# Designing a minibinder against a Robertkochia CAP domain

How does a small helical protein grip a surface where aromatic rings lie among hydroxyl groups, backbone polar atoms and charges? It must cover the nonpolar patches while replacing the hydrogen bonds that polar groups lose when water leaves. This is the problem posed by our target, a CAP domain-containing protein from Robertkochia.

Target sequence: MNAPIFKDTVRLCFLSMLGCILFSCSPDPGEELYVPHAEVVTDLQSEVFELINAHRDSLGLNPLTNLDLAYLKAEEHTEYMIASGKVSHDFFYDREAYLVAHADAEQVAENVAFAFSTAKGVVKAWLESPSHKSIIEGDFSHASICAMKGSDGSYFYTHLFIKK

Starting binder, 82 residues: MKELKKAFKNFLDAVMDNVLSGTDTVEGRSLEEKREVQKLYAQVFEEKTAKDMSDEEFLEFLEKNKDKIERIIEYYFLKKPR

Predicted starting complex, target first:
């Protein structure tokens, strides 16, 4: 009498545990990709911002001003690159659409980088690449730079440029 | 010496755009290999550009970074069988 009830109770507990495990492993469309929080490197991103504006000034171009909504998007993308292990422009259209809708952006451009450990290094690398240089020297009013240290100690960079 | 320094700068410039492109791999290479090469390139590039080097310093720099430079060359310029 007790043996059939005990077996059913164990099976129910086992199936319930498997259900919880399987449900917990299912991707939820409403959840973001998460990794341990990556560390923002404030001094590094401030120096990149200053070097880019110093370069623009040397050419007689207007300085770029930070835009908080663009910084939010740069930070989100930098976290995405760390989480995915990909250095990319993935979802750039979504960042552009957001800034058009919420920050009155007329134009958005983006430079990314990986592994350079100094602001002078990454800025020099971008300026030695014609396509990245043309963005830095472009007709923009605002820019936002995020630099983060990933779990292996390497740096990831997202630099958004905005014409308002 | 001037010719060697120029050849090395031309080498760095030749691969720069691909190094900065996150997802464009060389045919037959993995993203993991590219990530390794990107780290090596950044180290070499940053050391090379940190200061002007005397001829002796440049030769020491090349010897110090020989394995990194060879790995970058292998990735970009040497075809892997298969």
């Amino acid at each position: 009498m007790n043996a059939p009830i005990f077996k059913d109770t164990v099976r129910l507990c086992f199936l319930s545990m498997l259900g919880c495990i399987l449900f917990s492993c299912s991707p939820d469309p409403g959840e973001e990709l998460y990794v341990p929080h990556a560390e923002v490197v404030t001094d590094l991103q401030s120096e990149v911002f200053e070097l880019i504006n110093a370069h623009r000034d040397s050419l007689g171009l207007n300085p770029l001003t930070n835009l908080d909504l663009a910084y939010l998007k740069a930070e989100e993308h930098t976290e995405y690159m760390i989480a995915s292990g990909k250095v990319s422009h993935d979802f750039f259209y979504d960042r552009e659409a957001y800034l058009v809708a919420h920050a009155d952006a007329e134009q958005v451009a983006e430079n990314v980088a990986f592994a350079f450990s100094t602001a002078k290094g990454v800025v020099k690398a971008w300026l030695e690449s014609p396509s990245h240089k043309s963005i830095i020297e472009g007709d923009f009013s605002h820019a936002s730079i995020c630099a983060m240290k990933g779990s292996d100690g390497s740096y990831f960079y997202t630099h958004l440029f905005i014409k308002k | 010496m001037k010719e060697l320094k120029k050849a090395f700068k031309n080498f760095l410039d030749a691969v720069m755009d691909n190094v900065l492109s996150g997802t464009d791999t060389v045919e037959g290479r993995s993203l993991e290999e590219k990530r390794e090469v990107q780290k090596l390139y950044a180290q070499v590039f940053e050391e090379k550009t940190a200061k002007d080097m005397s001829d002796e310093e440049f030769l020491e720099f090349l010897e110090k970074n020989k394995d990194k430079i060879e790995r970058i060359i292998e990735y970009y310029f040497l075809k892997k069988p298969r």

All structures and outcomes described here are model predictions, and none comes from an experiment.

The binder approaches with its first two helices. Helix 1 lies against the target's helical region around A125 and H132, while helix 2 runs along the target's strand and loop from F114 to T118. Each mutant is made from the best design so far and compared with it.

## 1. K9->R + Q38->L + Y41->W

This mutant is expected to reduce affinity sharply. Binder R9 forms a salt bridge with target E128, which K9 only grazed. L38 and W41 keep their predecessors' partners, target F114 and F116. However, the binder shifts, gaining contacts through V19 and L20 but losing others, including the hydrogen bond from D17 to target S129. No single mutation can be blamed, and the starting design stays.

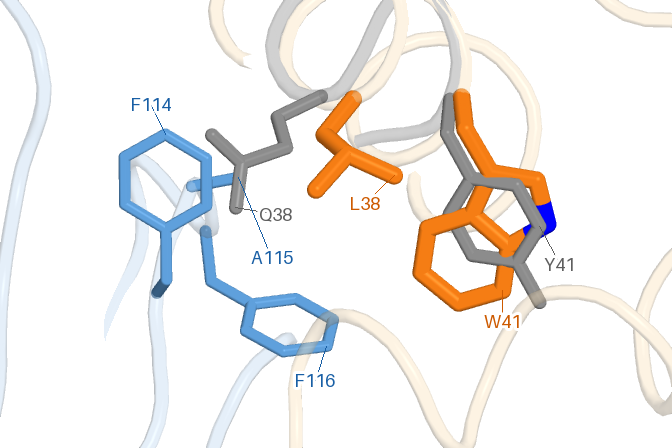
Q38->L + Y41->W near target F114 and F116, with the old binder laid onto the new pose, old side chains in gray, new ones in orange and target residues in blue. Throughout, dashed lines are the polar contacts of just the one model drawn; only those that persist from model to model count as bonds in the text.

## 2. L20->Y + Y41->E + E46->T

The result is a large predicted loss. In the starting design, binder L20 nestles among target F116, A125, W126 and H132, Y41 rests on F116, and E46 hydrogen-bonds to target S117 and T118. The mutant cannot be placed reliably, so its contacts are unknown. Tyrosine may crowd the leucine's site, and threonine may fall short of the loop, but these effects cannot be separated.

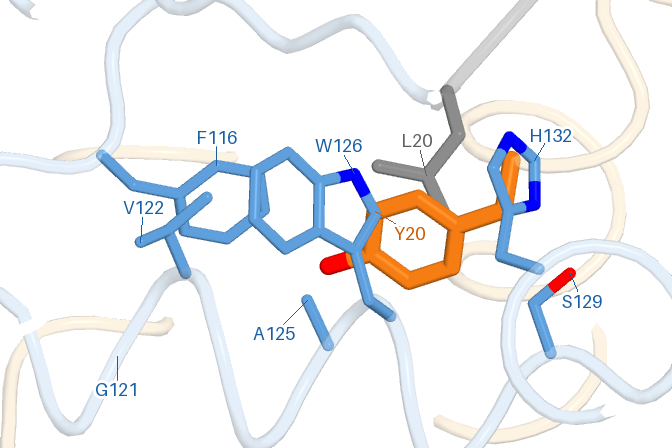
L20->Y among target F116, A125, W126 and H132, with the mutant laid onto the earlier pose.

## 3. R35->I

Predicted affinity increases. Binder R35 lay against target G85 and F114 and donated a hydrogen bond to the G85 backbone. Isoleucine keeps only the F114 contact, and binder L20 loses touch with target A125. A shorter contact list does not explain a gain, but a compact nonpolar residue may cover the aromatic ring without the cost of immobilizing and partly desolvating an arginine. I35 is carried forward.

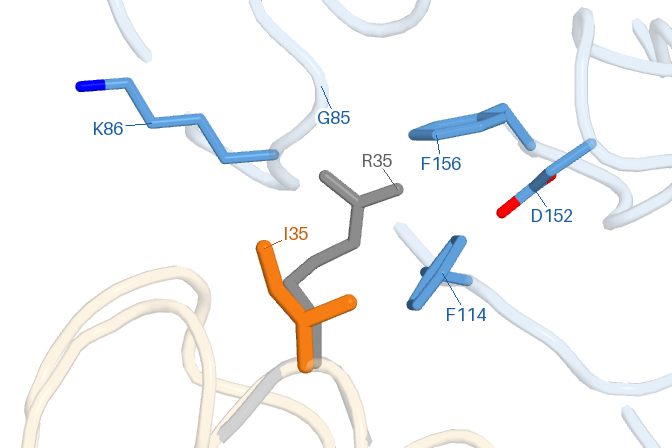
R35->I beside target G85, K86 and F114.

## 4. F45->M

The modelled interface deteriorates severely. The ring of binder F45 spans target F116, K124, A125 and E128, whereas methionine reaches only F116. The binder moves, and fresh contacts from its M16 and L20 fail to compensate. A broad, rigid ring probably bridges the target's loop and helix in a way that a flexible chain cannot, even though both are hydrophobic.

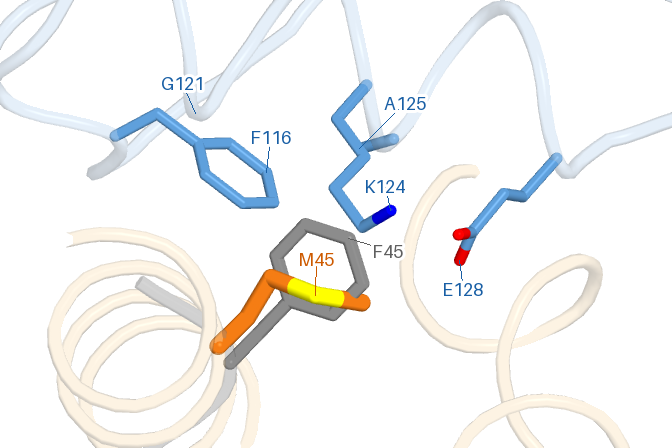
F45->M facing target F116, K124, A125 and E128.

## 5. M16->R

Predicted affinity is essentially unchanged. Binder M16 touches target A125, while arginine lies along target E128 and S129 and hydrogen-bonds to the E128 backbone. The polar interaction gained may roughly balance the nonpolar contact lost. The best design so far keeps M16.

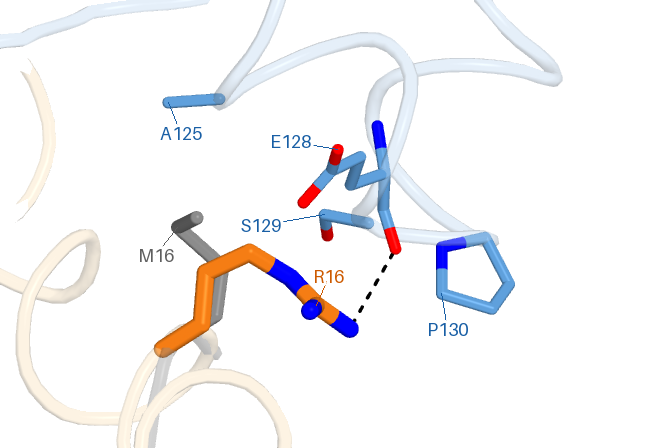
M16->R near target A125, E128 and S129.

## 6. M16->W + L20->V + Y41->F

Together, these mutations are predicted to destabilize the complex greatly. Binder W16 adds contacts with target E128 and S129 and hydrogen-bonds to the backbone of A125 and E128, while F41 stays on target F116. V20, however, retains only target H132, giving up F116 and W126. Shortening the leucine is a plausible cause, although this combination does not isolate it.

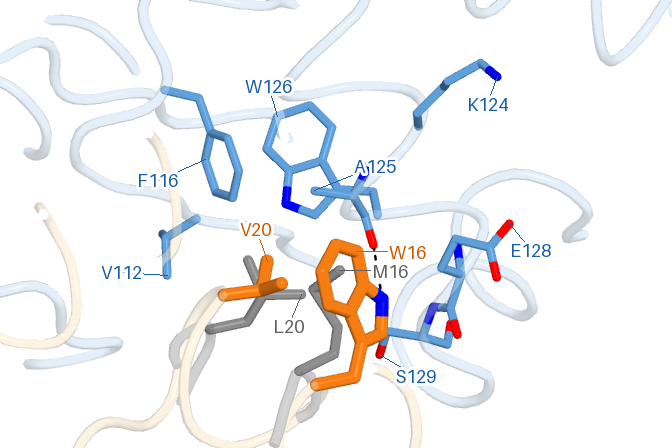
M16->W + L20->V beside target F116, A125, W126 and E128.

## 7. M16->R + I35->R + F61->L

Predicted affinity decreases steeply. Binder R16 extends from target A125 to E128 and S129, and R35 again touches target G85 as well as F114. Position 61, in helix 3, has no consistent target contact before or after. The pose changes, and binder L20 leaves target F116. Undoing the substitution from mutant 3 probably contributes, and L61 might disturb the binder's own packing.

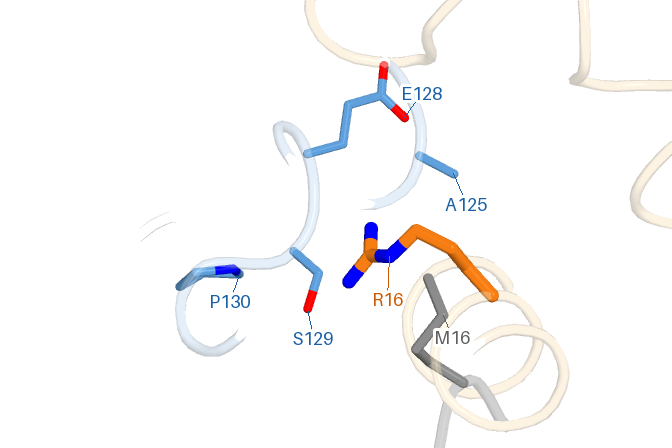
M16->R near target A125, E128 and S129, with the old binder superimposed on the new pose.

## 8. E46->D

This mutation is expected to reduce affinity greatly. Binder E46 hydrogen-bonds to both the backbone and side chains of target S117 and T118, and lies against F116, S117 and G121. Aspartate keeps the F116 contact and the bonds to S117, but loses T118 and G121. Binder L20 also slips off target F116. Since the charge is the same, the likely issue is reach: aspartate is one methylene shorter.

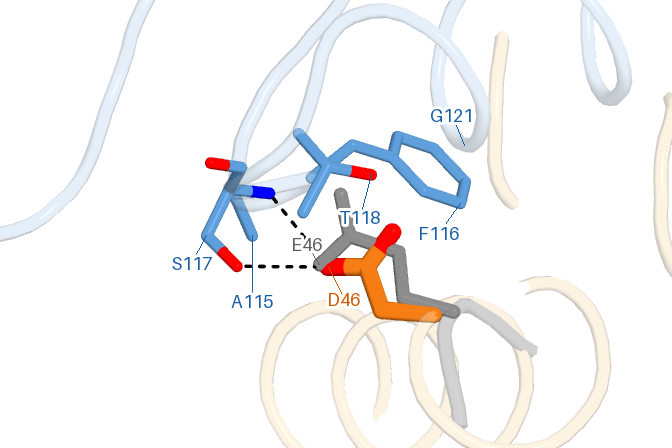
E46->D at target S117, T118 and G121, with the old binder laid onto the new pose.

## 9. E46->G

A large predicted loss follows. Glycine removes the carboxylate that engaged target S117 and T118, and no dependable binding arrangement emerges. Its backbone flexibility may also weaken helix 2, so the mutation could cost both a polar anchor and some of the structure that presents it.

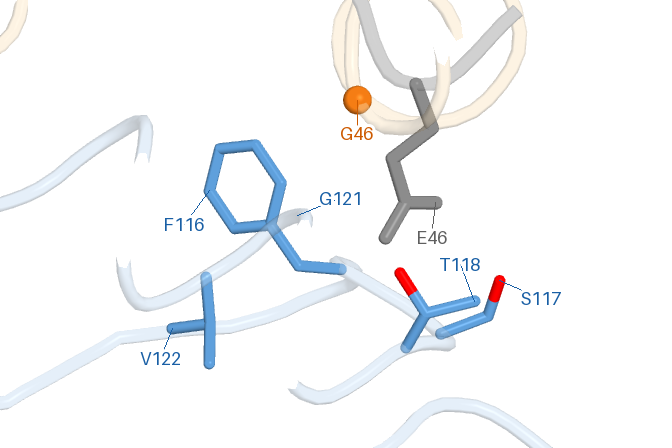
E46->G by target F116, S117 and T118, with the mutant placed on the earlier pose.

## 10. Q38->W

The modelled interface deteriorates markedly. Tryptophan preserves the contact of binder Q38 with target F114 and adds target V87. The binder repositions, bringing V19 onto target F116 and L20 onto target A125. These added contacts do not explain the loss, though accommodating the bulky indole may force a less favorable overall fit.

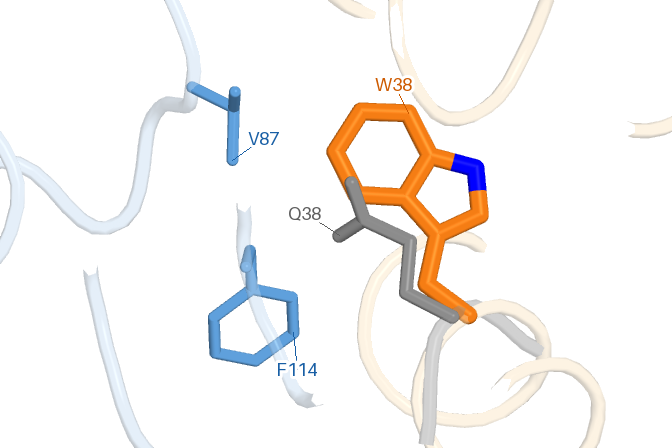
Q38->W next to target V87 and F114, with the old binder overlaid on the new pose.

## 11. E46->K

Lysine here is predicted to destabilize the complex severely. The mutant's placement is too uncertain to assign contacts. Binder E46 can accept hydrogen bonds from the backbone amides and hydroxyls of target S117 and T118, which an ammonium group cannot do. Taken with the aspartate and glycine mutants, this suggests that the loop needs an acceptor held at the proper distance.

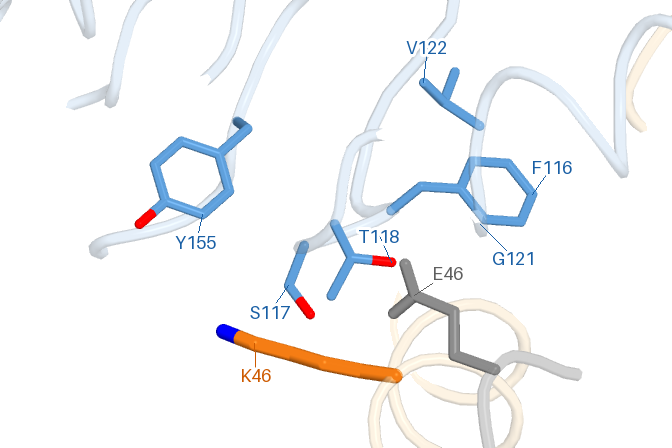
E46->K near target S117, T118 and G121, with the mutant laid onto the earlier pose.

## 12. I35->M

There is no appreciable predicted gain or loss. Binder I35 touches only target F114, while methionine also reaches G85 and F156. The wider footprint brings no clear benefit, so nonpolar character may matter more here than exact shape. I35 remains in the best design so far.

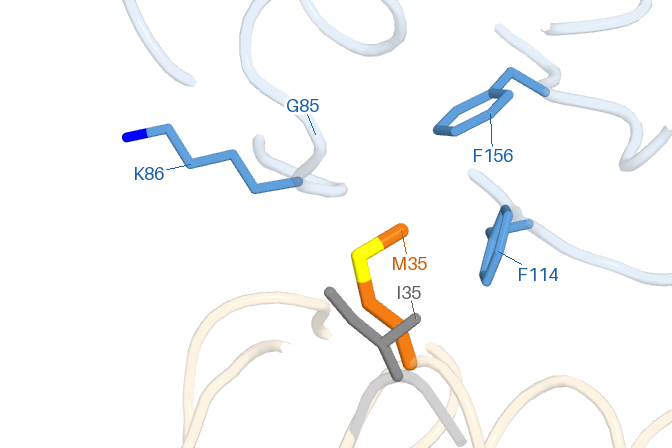
I35->M among target G85, F114 and F156.

## 13. T49->R

Predicted affinity decreases. Both threonine and arginine rest against target K124, so the contacts alone do not account for the difference. One reasonable inference is that a positive side chain beside the target's lysine introduces repulsion. T49 is retained.

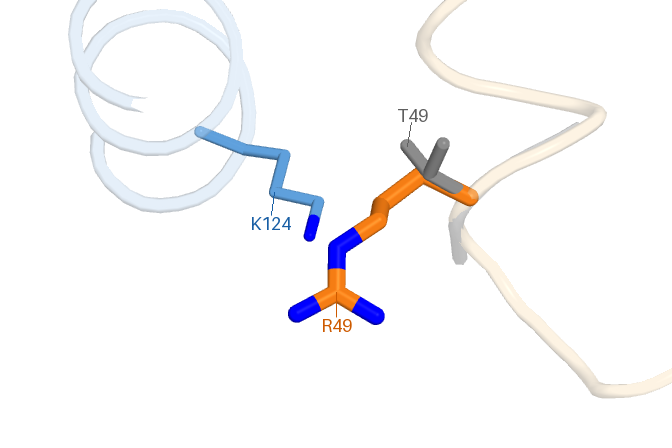
T49->R alongside target K124.

## 14. M16->L + S21->D + Y41->F

This combination is expected to enhance affinity. Binder L16 covers target E128 and S129 as well as A125. D21 hydrogen-bonds to target H132, where S21 had no lasting contact, and F41 now only brushes target F116. Elsewhere, binder L20 regains target A125, and T49 trades its packing against target K124 for a hydrogen bond from its own backbone.

A better seated helix 1 could explain the gain, but none of these mutations is tested alone. All three are carried forward.

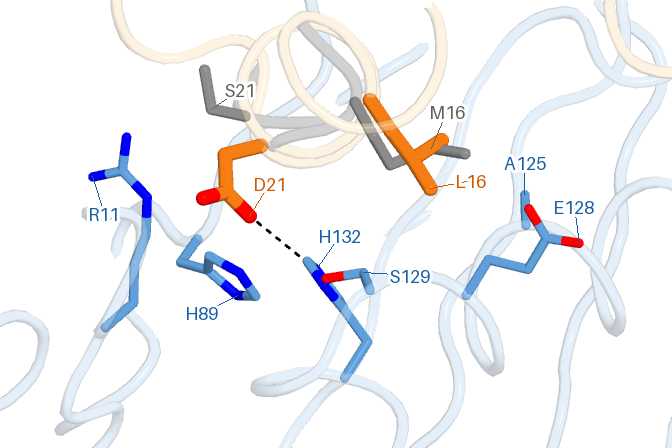
M16->L + S21->D near target A125, E128, S129 and H132, with the old binder laid onto the new pose.

## 15. N10->D + Q38->M + E46->D

The mutant shows a large predicted loss. Binder position 10 makes no stable target contact with either residue, and M38 meets target F114 as glutamine did. D46 again holds target S117 but loses T118 and G121, while binder T49 reverts from hydrogen bonding to packing against target K124. Because E46->D was so damaging alone, it is the leading suspect.

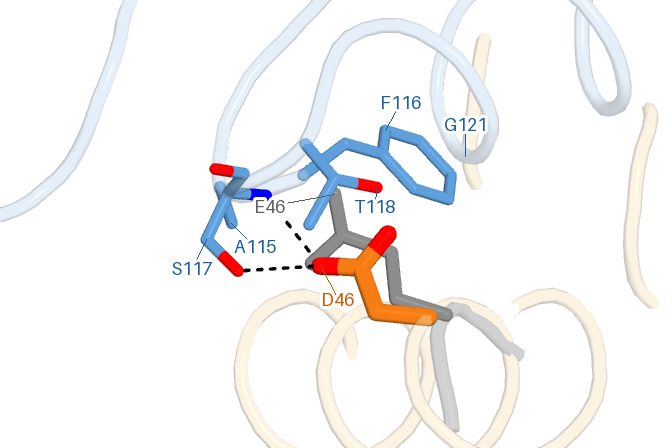
E46->D at target S117, T118 and G121, with the old binder superimposed on the new pose.

## What this target wants from a binder

The best design overall is mutant 14, which carries M16->L + S21->D + R35->I + Y41->F. Its interface is modelled with confidence, and its predicted gain over the start is large.

Final sequence: MKELKKAFKNFLDAVLDNVLDGTDTVEGRSLEEKIEVQKLFAQVFEEKTAKDMSDEEFLEFLEKNKDKIERIIEYYFLKKPR

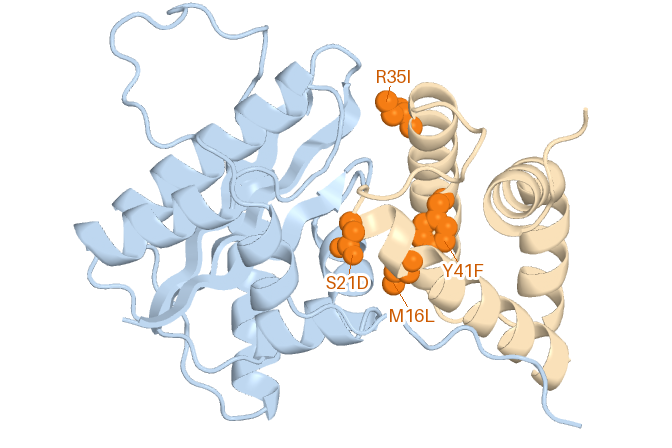
The final complex, with the target in pale blue, the binder in pale orange and side chains that differ from the start as orange spheres.

The predictions favor a precise polar anchor beside a nonpolar patch. The clearest preferences are glutamate at binder position 46, long enough to engage both target S117 and T118, and phenylalanine at 45, spanning target F116 and the adjacent helix. Leucine at 20 fits among target F116, A125, W126 and H132, although its replacements appear only in combinations.

Beside target F114, the models prefer isoleucine or methionine to arginine at binder position 35, and glutamine to tryptophan at 38. Binder L16, D21 and F41 are favored as a set. The final interface also has salt bridges from binder K9 and K39 to target E128 and D152, respectively, and a hydrogen bond from binder D17 to target S129, whose individual contributions are untested.

The predictions argue against shortening, removing or reversing the charge of the side chain at 46, replacing the ring at 45 with methionine, and placing arginine at 49 beside target K124. They also give no reason to pursue contacts for their own sake, since a side chain that touches more of this target can leave predicted affinity unchanged or much lower.